A tyrosine sits on a helix of this Streptomyces DUF192 domain-containing protein, at a site otherwise built largely from loops. Here a 63-residue minibinder is mutated against that site, and each mutant is compared with the best design so far, the incumbent. All structures and binding effects are computed, and none is measured.

Target sequence: MGWRDGTGTLRVGDGEAGGPGAFPVEVPVEIAASYRTRARGLLGRDGIDGAMLLTPCGSVHTFRMRFAIDVAYLDRRLRVIAVVPGMRPGRLGLPRPRARHVLEAEAGALERWGVRPGVRLVVDAPVTG

Starting binder: SEEINRLVAKVMRKVVFKALREQGDFERINFFHDDEEGLWMLEIGGKTIPLTIEKLREILAEE

Predicted complex (target, then binder):
């Protein structure tokens, strides 16, 4: 099962952030699953509202980007392995051996949403059969 | 393994900087791990290249 290009909702904290029955952080997410969409990424933009999930993906670079981004490396189960906050254009991130997805957002956004190593994310988006 | 990941990191650096030097970055570069194949993959120029240990060493041996 895999996602297809499209849009969905990113949930952080899986309903447990802030106590029993707590409301998860919910933000829009763009899904970049096809080669062309993953290859484009955030190139040509001056920002993003919400996040972009690149899948499959295990590495990141910011060459030719117009703005700094926060980057999270995610394992197969959407658990955060590592976060690179405020990655400036023209940088190369190290590949992570357990990474299967990469999440990109505006600089500062991942901290505001509570996205940090060990946190599980939920992505609610259309899948392709 | 730790050795394979070190080689992948070296290959990533070599491939990206070569593309930047040649001003041929019309090709997008992506690395991902394919769990079914059990291998890292390099996507470049519309191609997907399995990164076996032999392939990693071959790329690193190129000038």
């Amino acid at each position: 099962m895999g996602w297809r290009d499209g849009t969905g909702t990113l949930r952080v904290g899986d309903g447990e952030a802030g106590g029993p029955g707590a409301f998860p952080v919910e933000v829009p997410v763009e899904i970049a699953a096809s080669y062309r969409t993953r290859a484009r990424g955030l190139l040509g933009r001056d920002g993003i509202d919400g996040a972009m999930l690149l899948t499959p993906c295990g590495s990141v670079h910011t060459f030719r980007m117009r703005f700094a981004i926060d980057v999270a490396y995610l394992d197969r189960r959407l658990r955060v392995i590592a976060v690179v906050p405020g990655m400036r254009p023209g940088r190369l991130g190290l590949p992570r051996p357990r990474a299967r997805h990469v999440l990109e957002a505006e600089a500062g956004a991942l901290e505001r949403w509570g996205v940090r190593p060990g946190v599980r994310l939920v992505v609610d988006a259309p899948v392709t059969g | 393994s730790e050795e394979i990941n070190r080689l992948v990191a070296k290959v990533m650096r070599k491939v990206v900087f070569k593309a930047l030097r040649e001003q041929g970055d019309f090709e997008r570069i992506n690395f991902f791990h394919d769990d079914e194949e059990g291998l890292w993959m390099l996507e470049i120029g519309g191609k997907t290249i399995p990164l076996t240990i032999e392939k990693l060493r071959e790329i690193l041996a190129e000038e």

Initially, the binder's first helix lies across target Phe63, Leu92 and Pro95. Its first strand runs along target Pro56 to Ser59, and its second reaches target Arg38 and that tyrosine, Tyr35.

## Positions 8, 12 and 20

Should we expect Val8 to Leu, Met12 to Leu and Leu20 to Val to boost binding? No, expect a steep decline. The original side chains cover target Ser59, Phe63, Leu92 and Pro95, while the mutant has no dependable docked structure. All three swaps remain hydrophobic, which suggests that shape matters too.

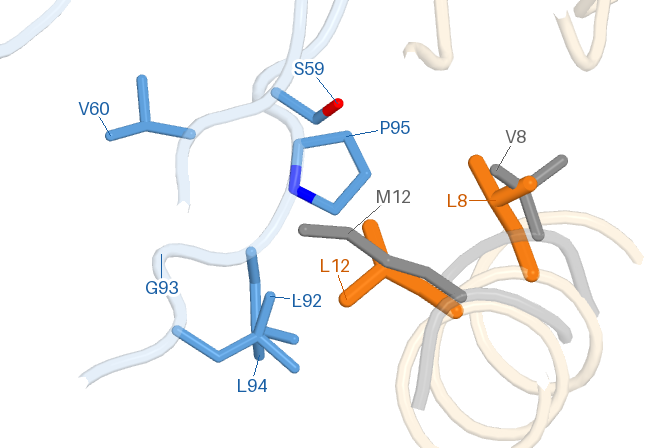
Met12 to Leu and Val8 to Leu, old side chains gray and new orange, with target Ser59, Leu92 and Pro95 in blue. Dashes in these pictures mark polar contacts in a single prediction; only those that persist from model to model count as bonds in the text.

## Positions 25 and 32

Is the binder improved by Asp25 to Glu and Phe32 to Asn? It appears not; predicted binding worsens. Position 25 makes no lasting contact either way. Phe32 rests on target Pro56 and Cys57, whereas the smaller, polar Asn reaches only Cys57, so lost nonpolar contact may contribute.

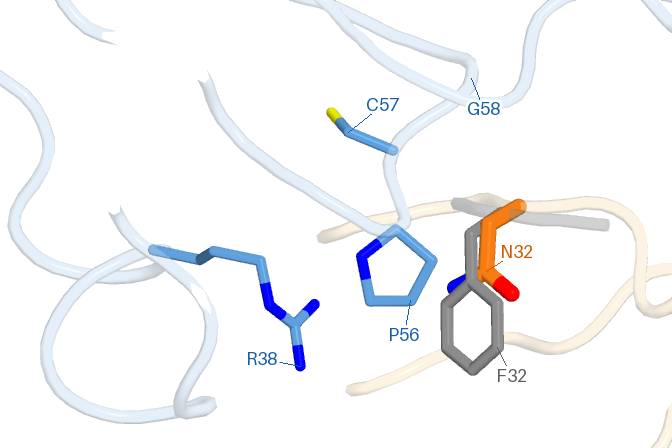
Phe32 to Asn beside target Pro56 and Cys57.

## Positions 28, 35 and 43

Any binding penalty from Arg28 to Glu, Asp35 to Glu and Glu43 to Asp? Yes, a heavy one is predicted. In the incumbent, Arg28's backbone hydrogen-bonds to target Tyr35, Asp35 grazes target Arg76, and Glu43 forms a salt bridge with target Arg38. The mutant cannot be placed reliably, leaving the cause open.

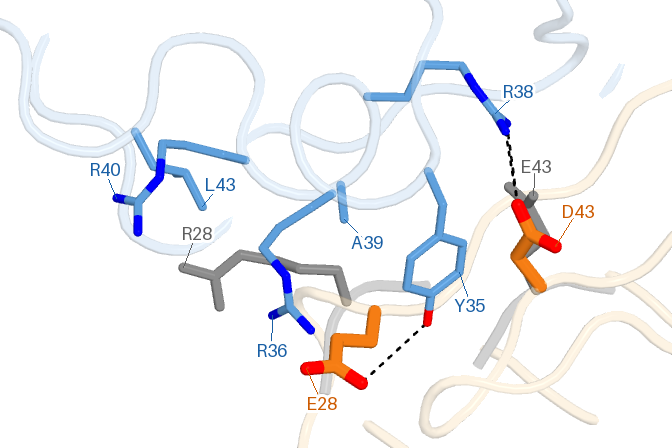
Arg28 to Glu and Glu43 to Asp near target Tyr35 and Arg38.

## Positions 31 and 32

Does Phe31 to His with Phe32 to Ser count as a gain for binding? No, it is modelled as a large loss. The two rings lie against target Pro56, Cys57 and Ser59, and Phe31's backbone pairs with target Gly58 and Ser59. With polar replacements no convincing complex emerges, perhaps because the rings help seat the strand.

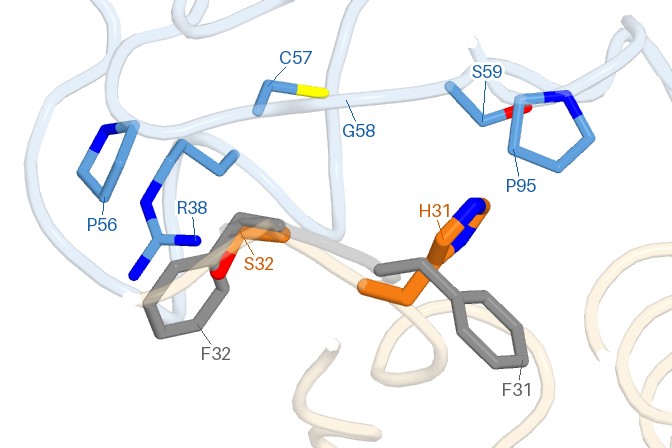
Phe31 to His and Phe32 to Ser along target Pro56 to Ser59.

## Positions 20, 28 and 29

Are Leu20 to Tyr, Arg28 to Tyr and Ile29 to Leu bad news for binding? Yes, predicted binding suffers. Tyr20 stays against target Phe63, Leu29 brushes target Ser59, and Tyr28 trades a backbone hydrogen bond for packing against target Tyr35, Arg38 and Ala39. Binder Val8 and Ala9 leave target Pro95, possibly outweighing the new contacts.

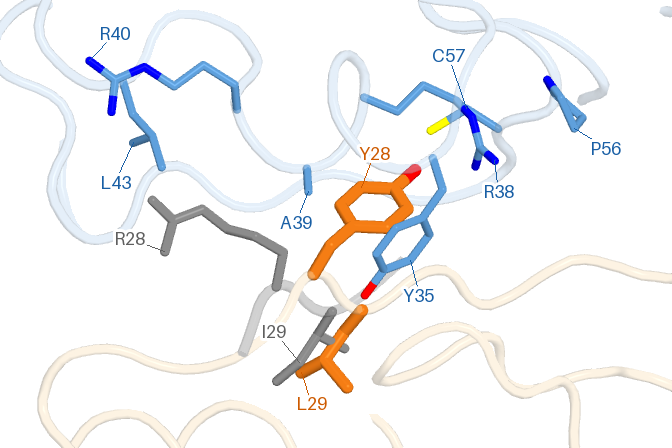
Arg28 to Tyr and Ile29 to Leu near target Tyr35, Arg38 and Ala39.

## Position 12

How does binding shift, if at all, with Met12 to Tyr? It shifts downward in the prediction. Tyr keeps Met's contacts with target Ser59, Leu92 and Pro95 and adds hydrogen bonds to the backbone of target Val60 and His61. However, binder Val8, Ala9 and Phe31 lose packing, so fitting the ring may carry a cost in this setting.

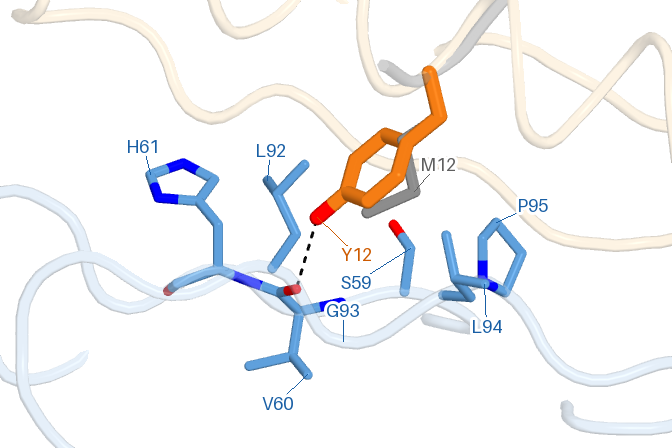
Met12 to Tyr among target Ser59, Val60, His61 and Leu92.

## Positions 8 and 23

Should we expect a boost from Val8 to Ala and Gln23 to Asn? No, expect binding to fall sharply. Val8 sits against target Pro95, while Gln23 has no stable partner. Ala may cover the proline ring too thinly, though the mutant's placement is too uncertain to tell.

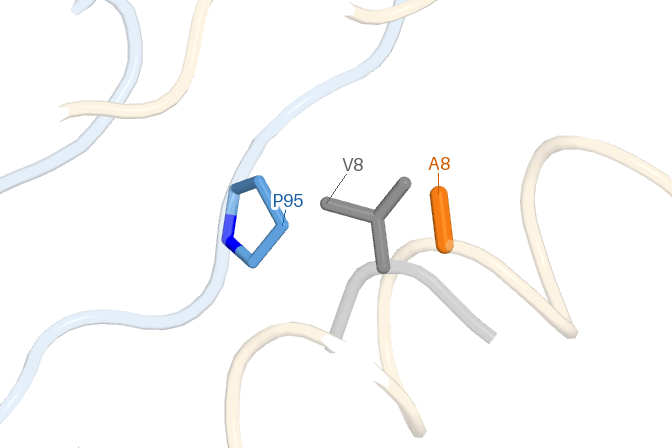
Val8 to Ala beside target Pro95.

## Position 30

Does Asn30 to Tyr improve the binder? Apparently not; computed binding weakens. Both residues touch target Cys57, but Asn hydrogen-bonds to the backbone of target Pro56, whereas Tyr bonds to and leans on target Arg38. A compact amide may be better suited to reaching the target's backbone.

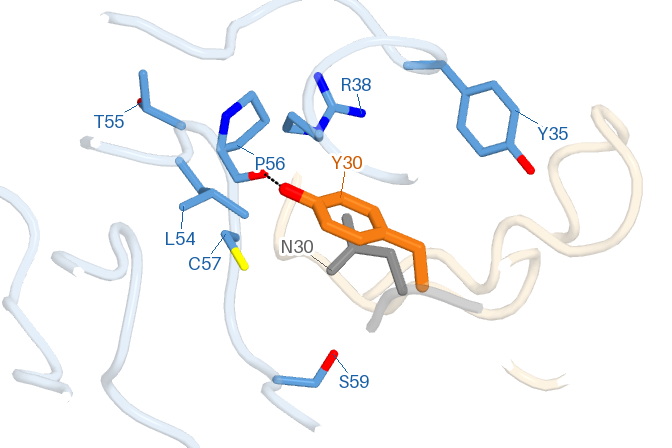
Asn30 to Tyr near target Arg38, Pro56 and Cys57.

## Positions 35, 45 and 46

Is there a penalty for Asp35 to Arg, Gly45 to Trp and Gly46 to Ile? Yes, the computed penalty is severe. Asp35 skims target Arg76 and both glycines skim target Tyr35, but the mutant finds no trustworthy fit. Charge repulsion and crowding of a flexible loop are both plausible causes.

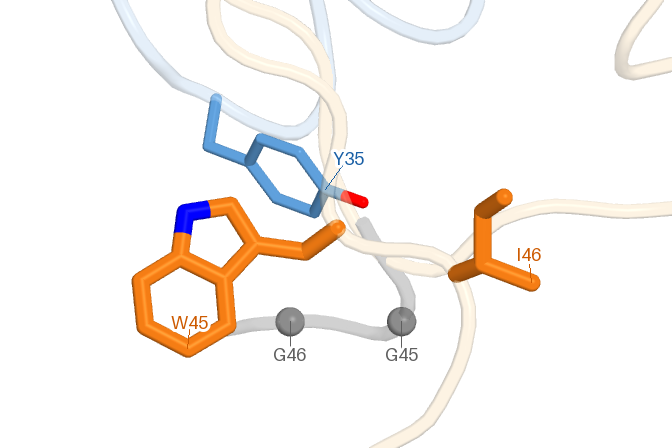
Gly45 to Trp and Gly46 to Ile near target Tyr35, with the mutant laid onto the incumbent's pose.

## Positions 12, 28 and 31

Do Met12 to Tyr, Arg28 to Tyr and Phe31 to Gln make a gain-of-binding mutant? No, predicted binding drops steeply. The original residues engage target Tyr35, Gly58, Ser59, Leu92 and Pro95. With three parts of the interface changed and no reliable complex, blame cannot be assigned.

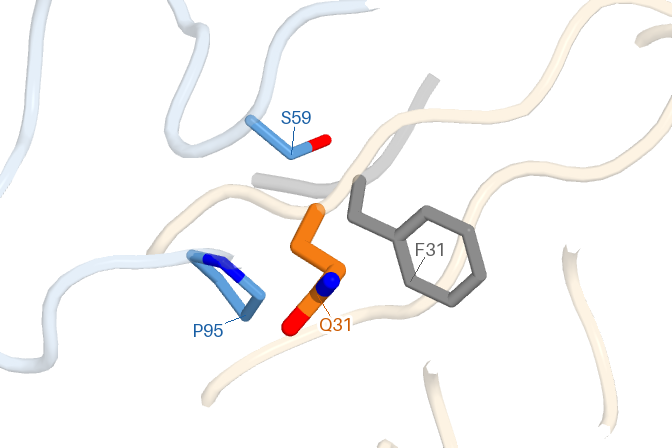
Phe31 to Gln near target Ser59 and Pro95.

## Position 44

Is Ile44 to Phe bad news for binding? No, good news: predicted binding rises, and this mutant becomes the incumbent. Either side chain only grazes target Tyr35, so the benefit is probably indirect. Binder Arg28 gives up its bond to that tyrosine for contact with target His61 and a salt bridge to target Glu104, while binder Gly24 gains a backbone hydrogen bond to target Arg64.

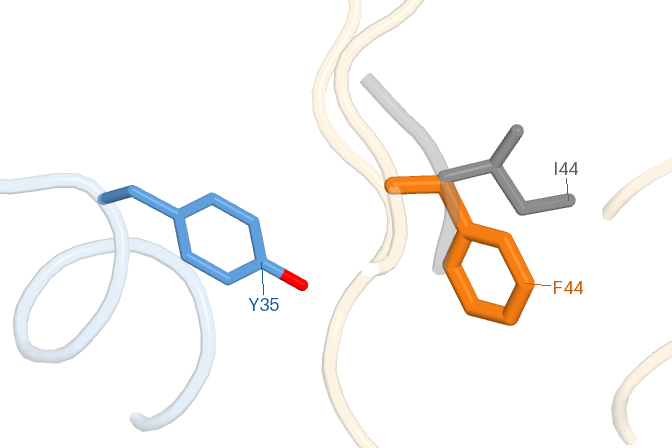
Ile44 to Phe beside target Tyr35.

## Positions 23 and 27

Which way, if any, does binding move with Gln23 to Asn and Glu27 to Lys? It moves upward in the model, and both mutations join Phe44 in the incumbent. Position 23 loses a faint contact with target Arg64. Where Glu27 brushed target Tyr35 and Ala39, Lys lies against target Leu43, and binder Phe26 now meets target Phe63. Better loop packing could explain the gain, though neither mutation is tested alone.

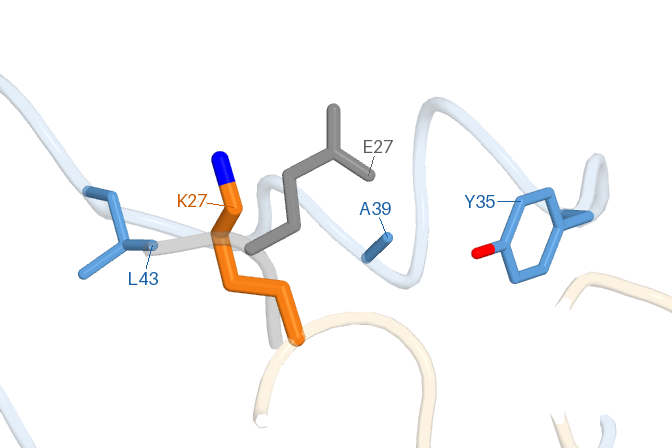
Glu27 to Lys near target Tyr35, Ala39 and Leu43.

## Position 12 in a new background

Should we expect Met12 to Tyr to boost this incumbent? No, expect a large decline. Beyond Met's contacts, Tyr touches target Leu94 and hydrogen-bonds to the backbone of target Val60. Binder Ala9, Phe17 and Phe31 all lose packing, so local gains may come at the wider interface's expense.

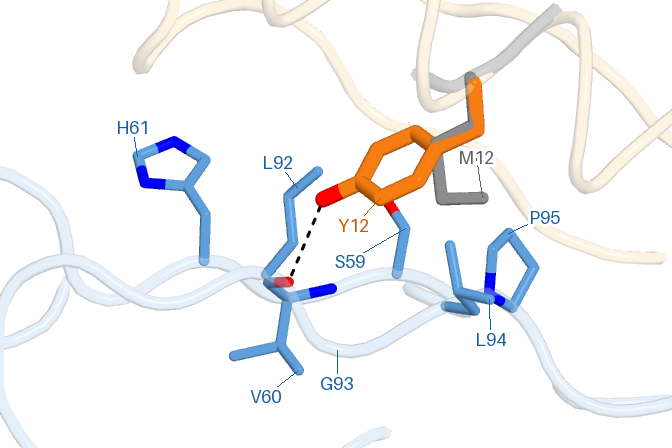
Met12 to Tyr among target Val60, Leu92, Leu94 and Pro95.

## Position 43

Is the binder improved by Glu43 to Gln? It appears not; modelled binding is far worse. The salt bridge to target Arg38 becomes a hydrogen bond, and Gln also rests on target Tyr35. The charge pair may matter in this background, although contacts also shift around target Arg100.

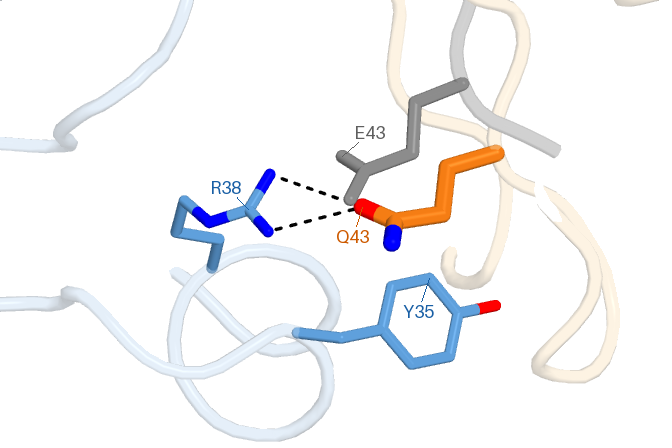
Glu43 to Gln beside target Tyr35 and Arg38.

## Positions 12 and 27

Any penalty from pairing Met12 to Tyr with Lys27 to Glu? Yes, a large predicted one. Glu27 keeps Lys's contact with target Leu43, and Tyr12 again adds target Val60 and Leu94 while binder Ala9, Phe17 and Phe31 lose packing. Restoring Glu27 does not rescue the tyrosine.

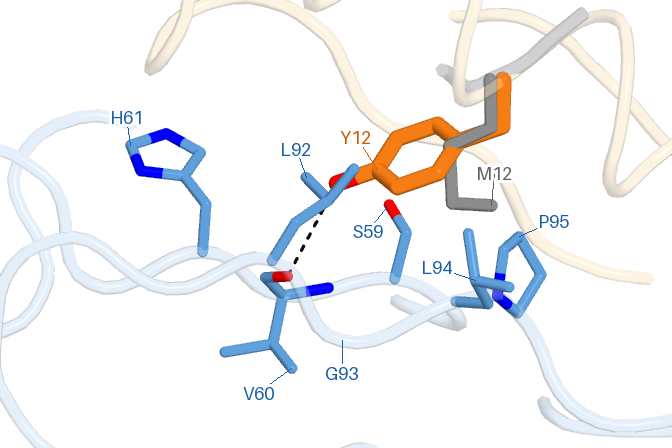
Met12 to Tyr near target Ser59, Val60 and Leu94.

## Positions 5, 33 and 45

Do Asn5 to Glu, His33 to Tyr and Gly45 to Asp add up to a gain? No, they bring a large computed loss. Position 5 stays on target Pro97, and Asp45's backbone bonds to target Tyr35. Tyr33 lies against target Arg100, giving up His's contact with target Arg98 and backbone pairing with target Ala99. These mixed changes offer no clear explanation.

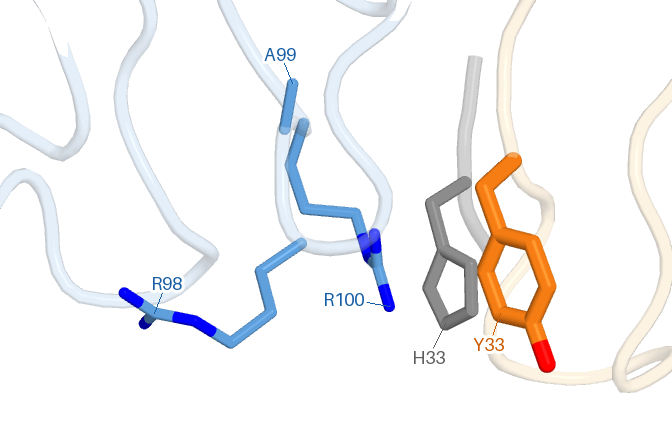
His33 to Tyr beside target Arg98, Ala99 and Arg100.

## Positions 26 and 33

Are Phe26 to Pro and His33 to Lys bad news? Yes, predicted binding suffers badly. Pro26 stays on target His61 and Phe63 and adds a backbone bond to the former, but loses target Arg64. Lys33 leaves target Arg98 and Ala99 for Pro97. Either lost ring could contribute.

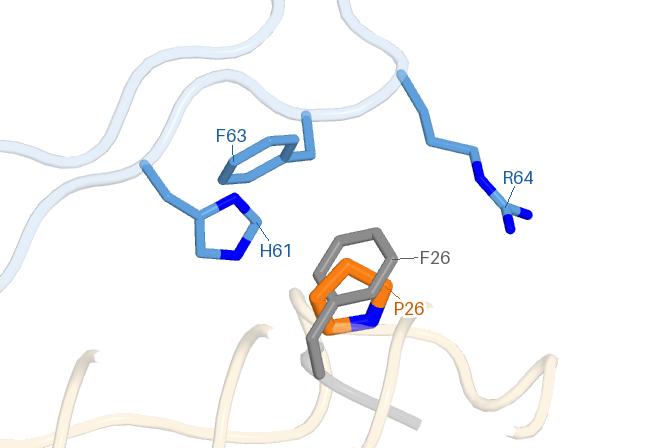
Phe26 to Pro beside target His61, Phe63 and Arg64.

## Positions 12, 27 and 43

How does binding shift, if at all, with Met12 to Tyr, Lys27 to Glu and Glu43 to Gln? It shifts upward in the prediction, making this the incumbent. Tyr12 keeps Met's contacts and bonds to the backbone of target Val60 and His61. Glu27 leaves target Leu43 to hydrogen-bond with target Tyr35, Gln43 replaces the salt bridge to target Arg38 with a hydrogen bond, and binder Arg28 pairs backbones with target Ala39.

Gln43 alone fares far worse, as does Tyr12 with Glu27, yet together they help. They may allow a slightly different seating of the binder that neither supports separately.

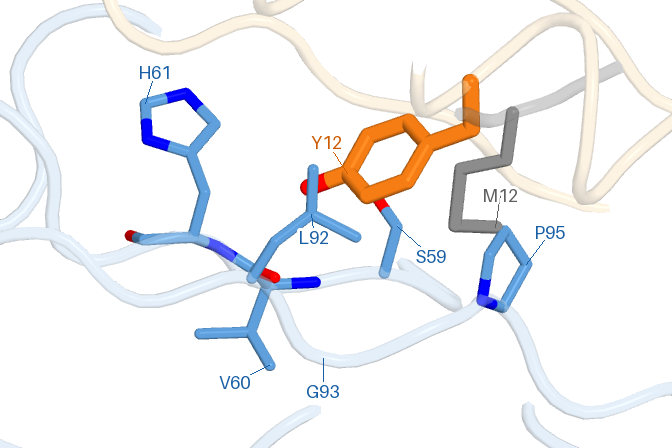
Met12 to Tyr among target Ser59, Val60, His61 and Pro95.

## What this target wants

That last mutant is the best overall, with far better predicted binding than the start. It carries Met12 to Tyr, Gln23 to Asn, Glu43 to Gln and Ile44 to Phe, with position 27 back at Glu.

Final binder: SEEINRLVAKVYRKVVFKALRENGDFERINFFHDDEEGLWMLQFGGKTIPLTIEKLREILAEE

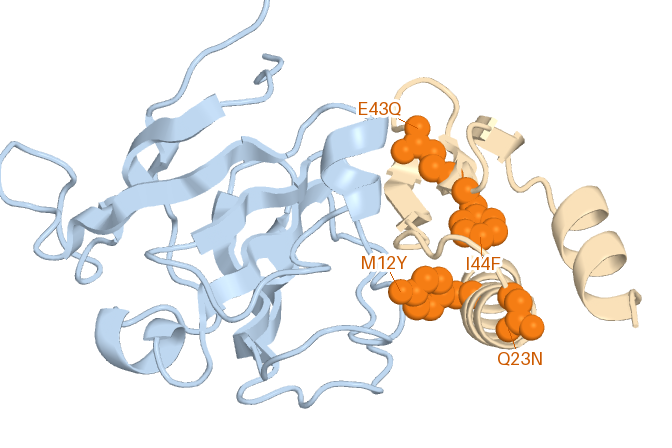
The final complex, target pale blue and binder pale orange, with side chains that differ from the start as orange spheres.

The predictions favor a hydrophobic helix face, with binder Val8 on target Pro95 and binder Val16, Phe17 and Leu20 around target Phe63. They also favor aromatic residues at binder positions 26, 31, 32 and 44, with Phe31's backbone bonded to target Gly58 and Ser59. Binder Trp40 covers target Pro95 to Pro97, though it is never varied.

Around this core, the favored contacts are polar: binder Arg28 with target Glu104, binder Asp35 with target Arg76 and Arg100, and the binder's small Asn30 with the target backbone. Binder positions 12 and 43 are best chosen together, either Met with Glu or, alongside Glu27, Tyr with Gln.

The predictions disfavor Tyr at binder position 30, and either Tyr12 or Gln43 without the other. They also go against mutants that resize Val8, put polar residues at 31 and 32, or replace His33, Gly45 or Gly46, although that evidence comes only from combined mutations.